# Mutating a helical minibinder against RimM

The binder covers a surface near the C-terminus of the ribosome maturation factor RimM, made of short strands, their adjoining loops and the tail of the chain. Aliphatic and aromatic side chains lie there among several acidic ones.

Target sequence: MSPSIECDVNKQDDNSEGSSVKDEPCFICIGKIHRTHGVQGEVVFLPMTDFPERIRRGKKVLIGEEHIPAVVKSVREKPPFLLIRFDQYSDETQIEWAKNKFVYVSIHDLPNLPDGEYYFHQLIGLDVVSPENNHIGILRDILETGANDVYVIQCENGKEELVPAIPQFVQEILIEEKKIVIKMPEWI

Starting binder, 91 residues: SLRELSREFRELVRGYSPEELEGLNRNEEFFRDFARDFAERYAARRGSESAEELLRRFRAILRKFRRQYGDSPDGLAIAAVLFLMALRENQ

Modelled complex:
């Protein structure tokens, strides 16, 4: 149903010493290969991402739990599925092993976003501070609502607080400092 | 869960045109009607919760917000938070 972020390995290519591997997701599931289709190596693929149109020729993906690299060669629509070929596999026999496997992308292969836009994995885990630089908590989760997102903050007092992701409240996002500046609304 | 609630809210939003959603930013009565529609859908799915009580909590939180921050051009984002808060308090 919902795609989830999976981090199944250590962050061994992260140069930060002593960092917890649980704080940085490594791979994002984008869907599942159900079966092969035809003789030229197409697979029937069920997208598990909100943006299936981003799965197109040239996209680097990782197939299965062993994260075998592949590059999308072509995509055809067959709702609710996509029919995908990969550069590395040109017939059914070559791609048969991939049946029933989940497909992932590495967070390191994601395109850069315009300034002011961020992937959820860049934001989840940031330290939340007030404009006065007082520590409030950790950004635990982000909920999509069809408008601005809602940030879920795990506060030091044990409560979860909700903040709409609008400039009145979310004042700065300081990715390199692993901090986000939030003016907490007064909901009580 | 908050994820399930946010998905239900998003589904409701998809049922409205962009012109109708502009009403949320400018028209308190439409904002209230939108809120009632969501509360009734949620109560119907749960079978044990009162839409009227959810709306009472929603109105109380909205009143506090408007006194502190005034009217907001981001009404839909605020509505989402107020509903999630009101539903959480009924847990």

Binder helix 1 lies along target D141 to G146. Helix 4 meets target F169 and the tail from P185 to I188, while helix 5 crosses the target's T145–N148 loop and reaches V150, E160, P164 and W187. All structures and changes in binding described here are predictions, not measurements.

## V13->P

V13, in binder helix 1, only grazes target T145 and G146. Proline here is computed to be unfavorable, and the starting design remains the running best. The mutant cannot be placed reliably on the target. Proline lacks a backbone amide hydrogen, so it may distort the helix where it passes this target loop.

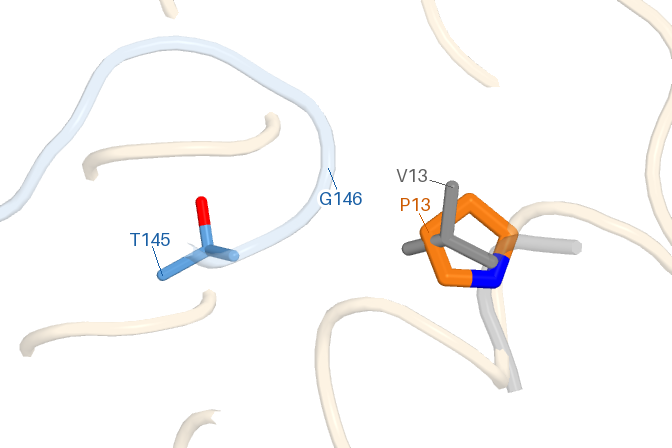
Binder V13->P overlaid on the earlier pose near target T145 and G146, with the old side chain gray, the new one orange and target residues blue. Only one of the repeated predictions is pictured each time, with dashes for its possible hydrogen bonds; the text goes by what most predictions agree on, which may be fewer bonds.

## L84->V

L84 in binder helix 5 rests against target V150. Shortening it to valine is computed to be strongly unfavorable, and no dependable binding arrangement emerges. Valine has less reach, and its beta branching suits a helix less well, so the cost may lie in the binder's own structure as much as at the interface.

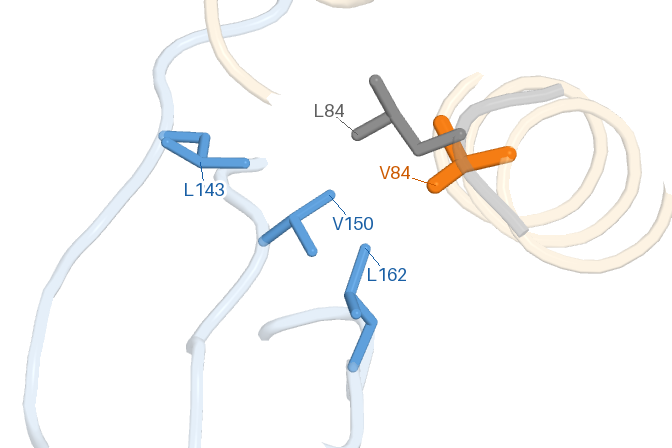
Binder L84->V with target L143, V150 and L162.

## S6->D

Binder S6, in helix 1, lightly brushes target L143, E144 and T145. The change to aspartate is computed to be unfavorable and leaves the binder's position uncertain. A carboxylate here would probably be repelled by target E144 and poorly solvated beside L143.

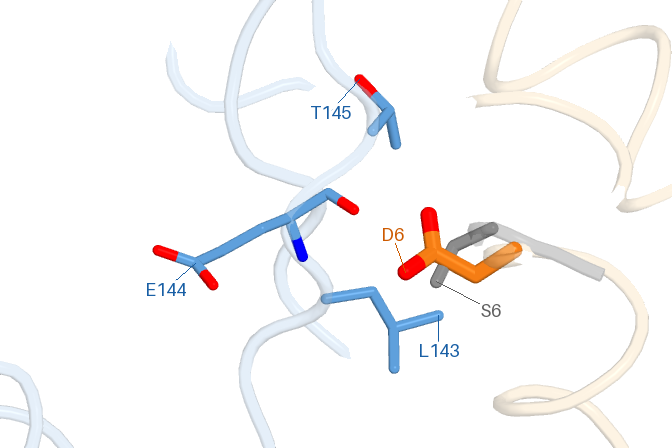
Binder S6->D with target L143, E144 and T145.

## L76->W

In helix 5, binder L76 lies against target A147. Tryptophan in its place is computed to be unfavorable. The prediction gives no trustworthy complex to inspect, but the indole may be too bulky to sit so close to the target loop.

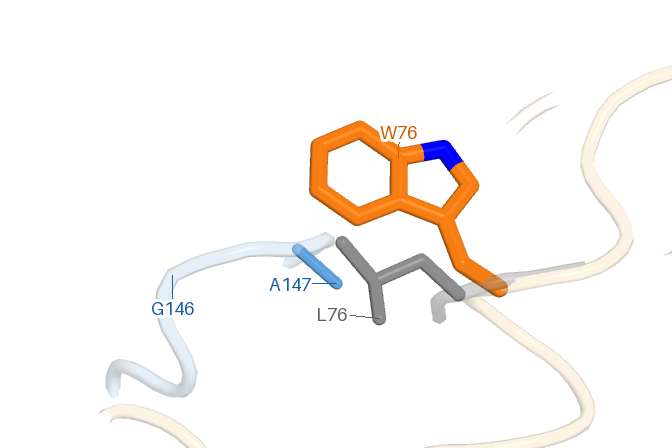
Binder L76->W beside target G146 and A147.

## S6->K/R7->S

Both mutations fall in binder helix 1, where S6 skims target L143 to T145 and R7 makes no consistent target contact. Together they are computed to be strongly unfavorable, with no reliable placement of the binder. Lysine might complement target E144 in charge yet be too long for the space. Losing R7 could also weaken the helix, and the two effects cannot be separated.

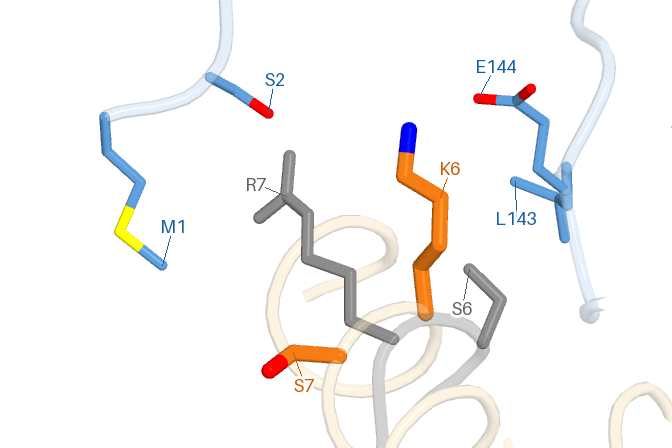
Binder S6->K/R7->S overlaid on the earlier pose, with target M1, S2, L143 and E144.

## S6->A/K64->Q

Binder S6 has only glancing contact with target L143 to T145. K64, in helix 4, leans on target I188 and hydrogen bonds to its backbone. This pair is computed to be favorable and becomes the running best.

A6 keeps the same light contacts, and Q64 still touches I188 but loses the hydrogen bond. Binder F65 also parts from target W187, and binder L84 from target V150, so the contacts do not explain the gain. Alanine may stabilize helix 1 while staying small, although neither mutation can be credited alone.

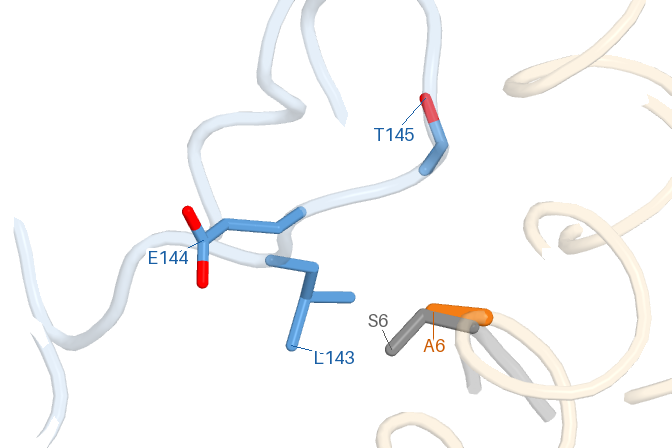
Binder S6->A with target L143, E144 and T145.

## M85->R

In the running best, M85 of helix 5 sits against target L162 and W187. Arginine is computed to be favorable and is carried forward with A6 and Q64.

R85 retains both contacts and adds a salt bridge to target E161. Its aliphatic stem can stand in for methionine while its charged tip meets an acidic neighborhood, a plausible source of the gain.

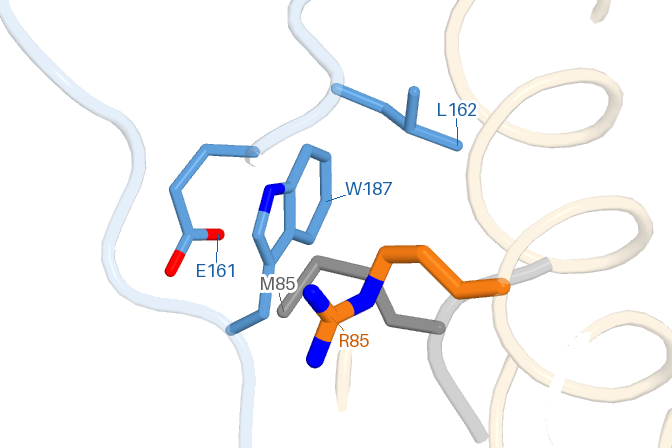
Binder M85->R with target E161, L162 and W187.

## Y69->F

Y69 in binder helix 4 contacts target F169. Removing its hydroxyl is computed to be favorable, so F69 joins A6, Q64 and R85 in the running best.

The ring now rests on target W187, and elsewhere binder R10 recovers the salt bridge to target E144 seen in the starting design. A wholly nonpolar ring probably settles more easily into this aromatic patch, with no hydroxyl to desolvate.

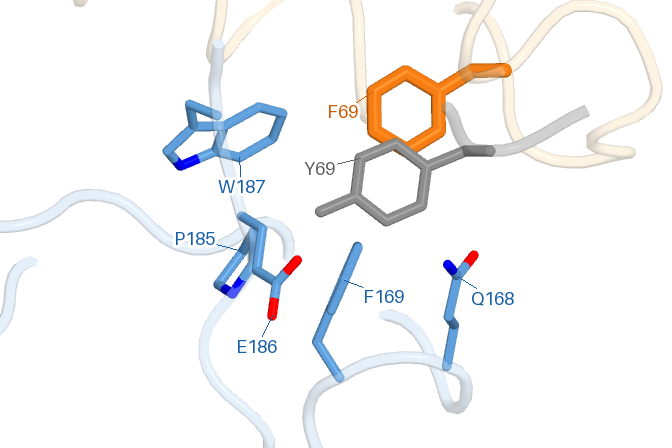
Binder Y69->F among target Q168, F169, P185, E186 and W187.

## L2->K/V13->I

In helix 1 of the running best, L2 contacts target L162 and V13 contacts target G146. The double mutation is computed to be strongly unfavorable, and the complex is no longer well defined. Lysine would bring charge to a hydrophobic contact, and isoleucine could crowd the target loop; either or both may be responsible.

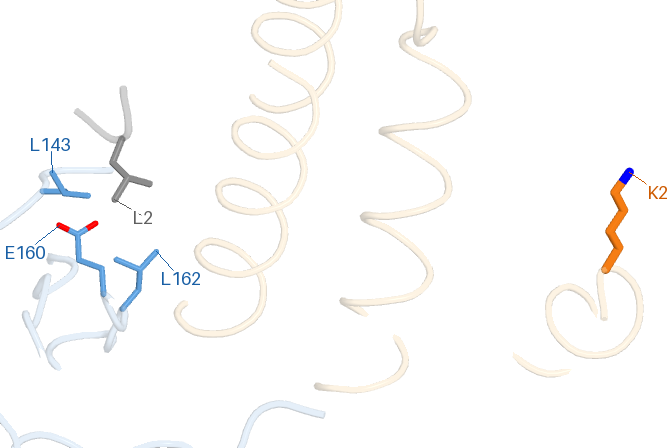
Binder L2->K overlaid on the earlier pose, with target L143, E160 and L162.

## R88->A

Binder R88, near the end of helix 5, hydrogen bonds to the backbone of target E160. Truncation to alanine is computed to be strongly unfavorable, leaving no convincing bound position. A methyl group cannot replace that bond, which suggests that arginine helps fasten the helix to the target strand. Its charge may also matter beside the acidic side chains there.

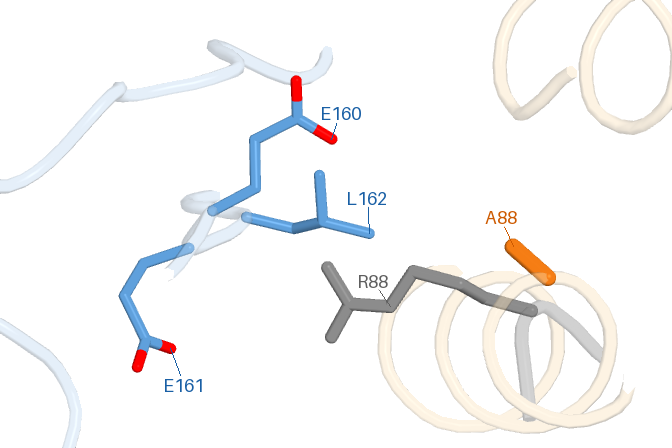
Binder R88->A overlaid on the earlier pose, with target E160, E161 and L162.

## E49->F/A86->F

Neither E49, in a binder loop, nor A86, in helix 5, is in regular contact with the target. Placing phenylalanine at both is computed to be unfavorable. Neither ring engages the target, although binder L2 picks up a contact with target L143. The interface offers no explanation; an exposed ring or crowding within the binder might be the cause.

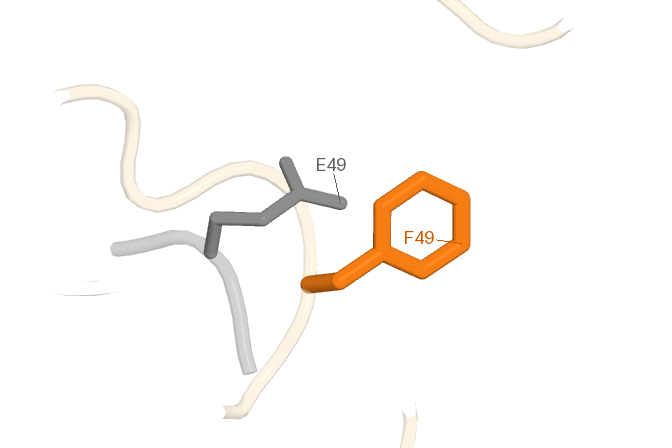
Binder E49->F, with the earlier binder overlaid on the new pose and no target residue near enough to draw.

## R59->L

R59 belongs to binder helix 4 and has no lasting target contact. The leucine mutant is computed to be unfavorable. L59 also stays off the target, but binder Q68 loses its hydrogen bond to the backbone of target E186. The effect is presumably indirect, perhaps a shift in how helix 4 meets the target's tail.

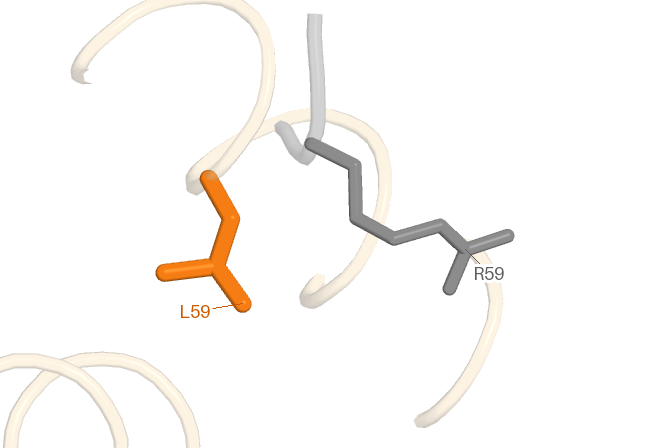
Binder R59->L, with no target residue near enough to draw.

## D74->G

D74, in the binder loop before helix 5, lies against target I166. Glycine is computed to be unfavorable here. G74 scarcely reaches I166, while binder F69 gains contact with target F169. Lost packing and a more flexible lead-in to helix 5 probably outweigh that addition.

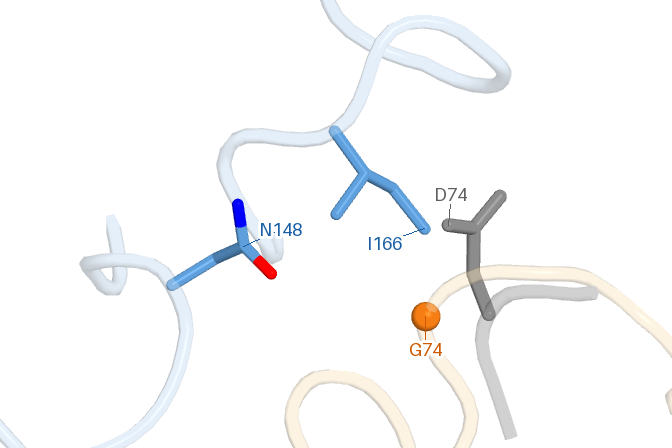
Binder D74->G with target N148 and I166.

## Q64->E/R85->Q

Binder Q64 touches target I188. R85 rests on target L162 and W187, though its salt bridge to E161 is not evident in the current running best. Changing the two together is computed to be unfavorable.

E64 still touches I188, and Q85 keeps L162 while trading packing on W187 for a hydrogen bond. Binder L2 and F69 gain contacts with target L143 and F169, respectively. Both mutations make the binder more negative against an acidic surface, a likely cost that cannot be assigned to just one.

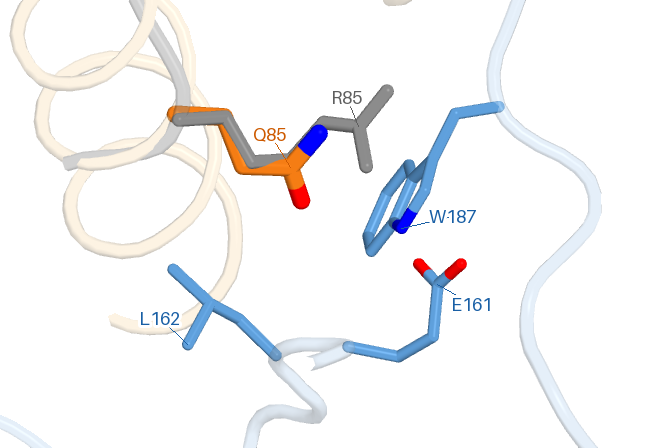
Binder R85->Q with target E161, L162 and W187.

## L2->R

Binder L2 makes a nonpolar contact with target L162. Arginine at this position is computed to be strongly unfavorable. R2 forms a salt bridge with target E160 but gives up the packing on L162. An ion pair at the rim of the interface appears to be a poor substitute for the fit of leucine.

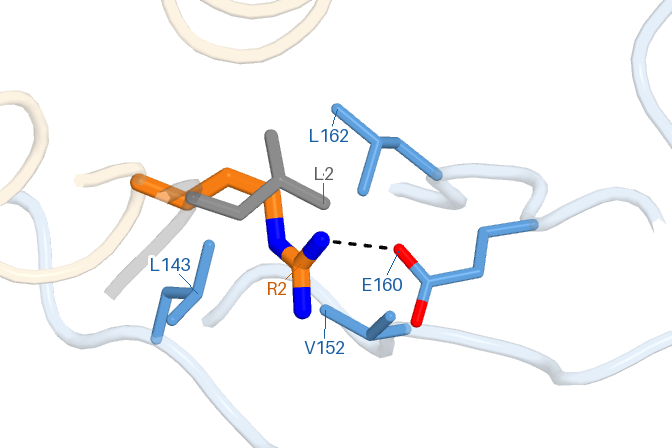
Binder L2->R with target L143, V152, E160 and L162.

## L2->Y

The same binder leucine, against target L162, now becomes tyrosine. This mutation is also computed to be strongly unfavorable.

Y2 keeps the L162 contact, and binder L84 joins it there. However, binder R10 loses its backbone hydrogen bond to target T145, and binder R88 exchanges its bond to the backbone of target E160 for a salt bridge with that residue. The larger ring may displace the binder enough to break these geometrically demanding bonds.

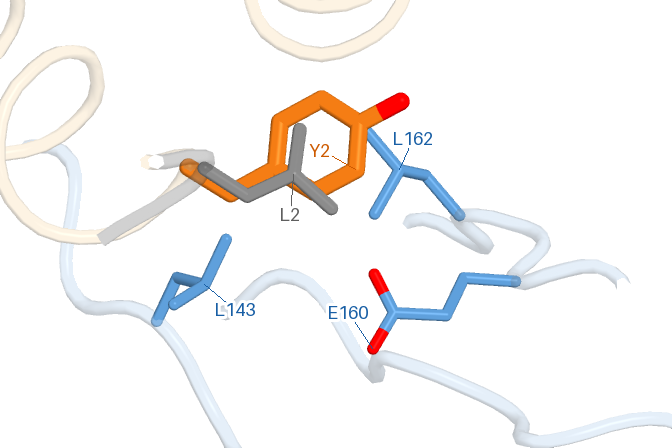
Binder L2->Y with target L143, E160 and L162.

## R10->Q

R10 in binder helix 1 forms a salt bridge with target E144, lies along T145 and G146, and shares a backbone-to-backbone hydrogen bond with T145. Its replacement by glutamine is computed to be unfavorable.

Q10 preserves both interactions with T145 but loses E144 and G146, while binder L84 regains target V150. Arginine's length and charge together probably cover this loop better.

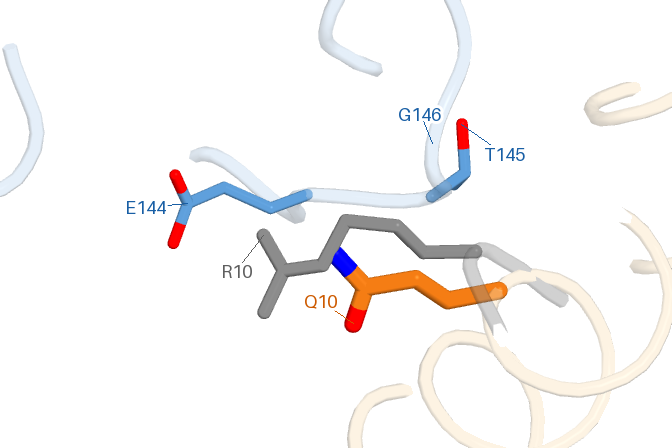
Binder R10->Q with target E144, T145 and G146.

## G47->P/L55->F

G47 lies in a binder loop and L55 in helix 4, both without steady contact with the target. The pair is computed to be roughly neutral, and the running best is kept. Neither new side chain engages the target. Binder R10 loses its salt bridge to target E144 at no clear cost, which suggests that this bridge alone does not explain the preference for arginine over glutamine.

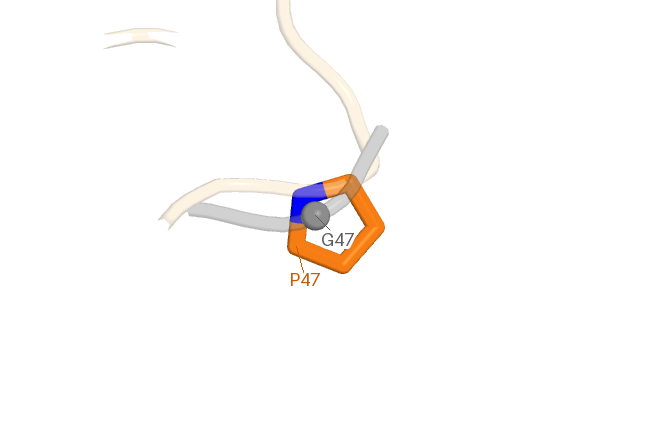
Binder G47->P, with the earlier binder overlaid on the new pose and no target residue near enough to draw.

## The overall best: S6->A/K64->Q/Y69->F/M85->R

Relative to the starting design, these four mutations are computed to be strongly favorable, and the resulting interface is predicted with confidence.

Final binder: SLRELAREFRELVRGYSPEELEGLNRNEEFFRDFARDFAERYAARRGSESAEELLRRFRAILRQFRRQFGDSPDGLAIAAVLFLRALRENQ

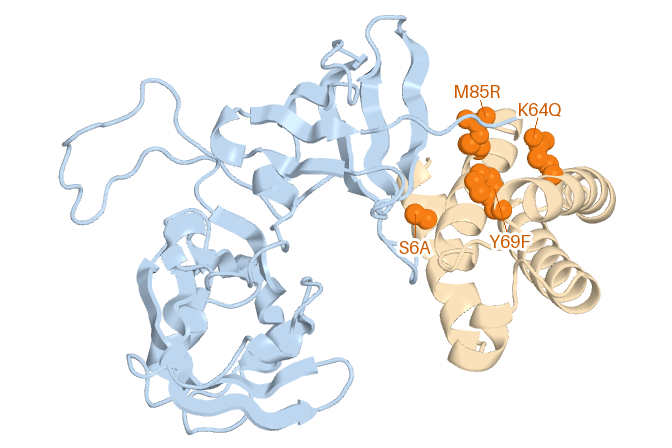
The final complex, with the target pale blue, the binder pale orange and the side chains that differ from the start as orange spheres.

## What this RimM surface wants from a binder

The predictions favor nonpolar coverage of target L162, W187 and their neighbors. Binder F69, I78, V81, L82 and the stem of R85 gather around W187, and V81 also reaches target V150, L162 and P164. The roles of I78, V81 and L82 rest on modelled contacts alone, since they are never mutated. In the binder, phenylalanine is preferred to tyrosine at position 69, and leucine to the alternatives tried at 2, 76 and 84.

Around this patch, the predictions favor long, positive side chains near the target's acidic residues. Binder R10 covers target E144 to G146, R85 lies near E161, and R88 bonds to the backbone of E160; the untested R3 pairs with target D141. Backbone hydrogen bonds also appear valuable, as unfavorable mutants lose those to target T145, E160 or E186. Binder position 6 seems to suit a small, uncharged residue, with alanine favored in combination with Q64, and D74 is preferred to glycine beside target I166.

The predictions argue against proline at binder position 13, charge at 6, a charged or aromatic residue at 2, shortening R10 or R88, and making 64 and 85 jointly more negative. Hydrophobic substitutions away from the interface bring no computed benefit, and a new salt bridge does not rescue predicted binding when it replaces close packing or a backbone hydrogen bond.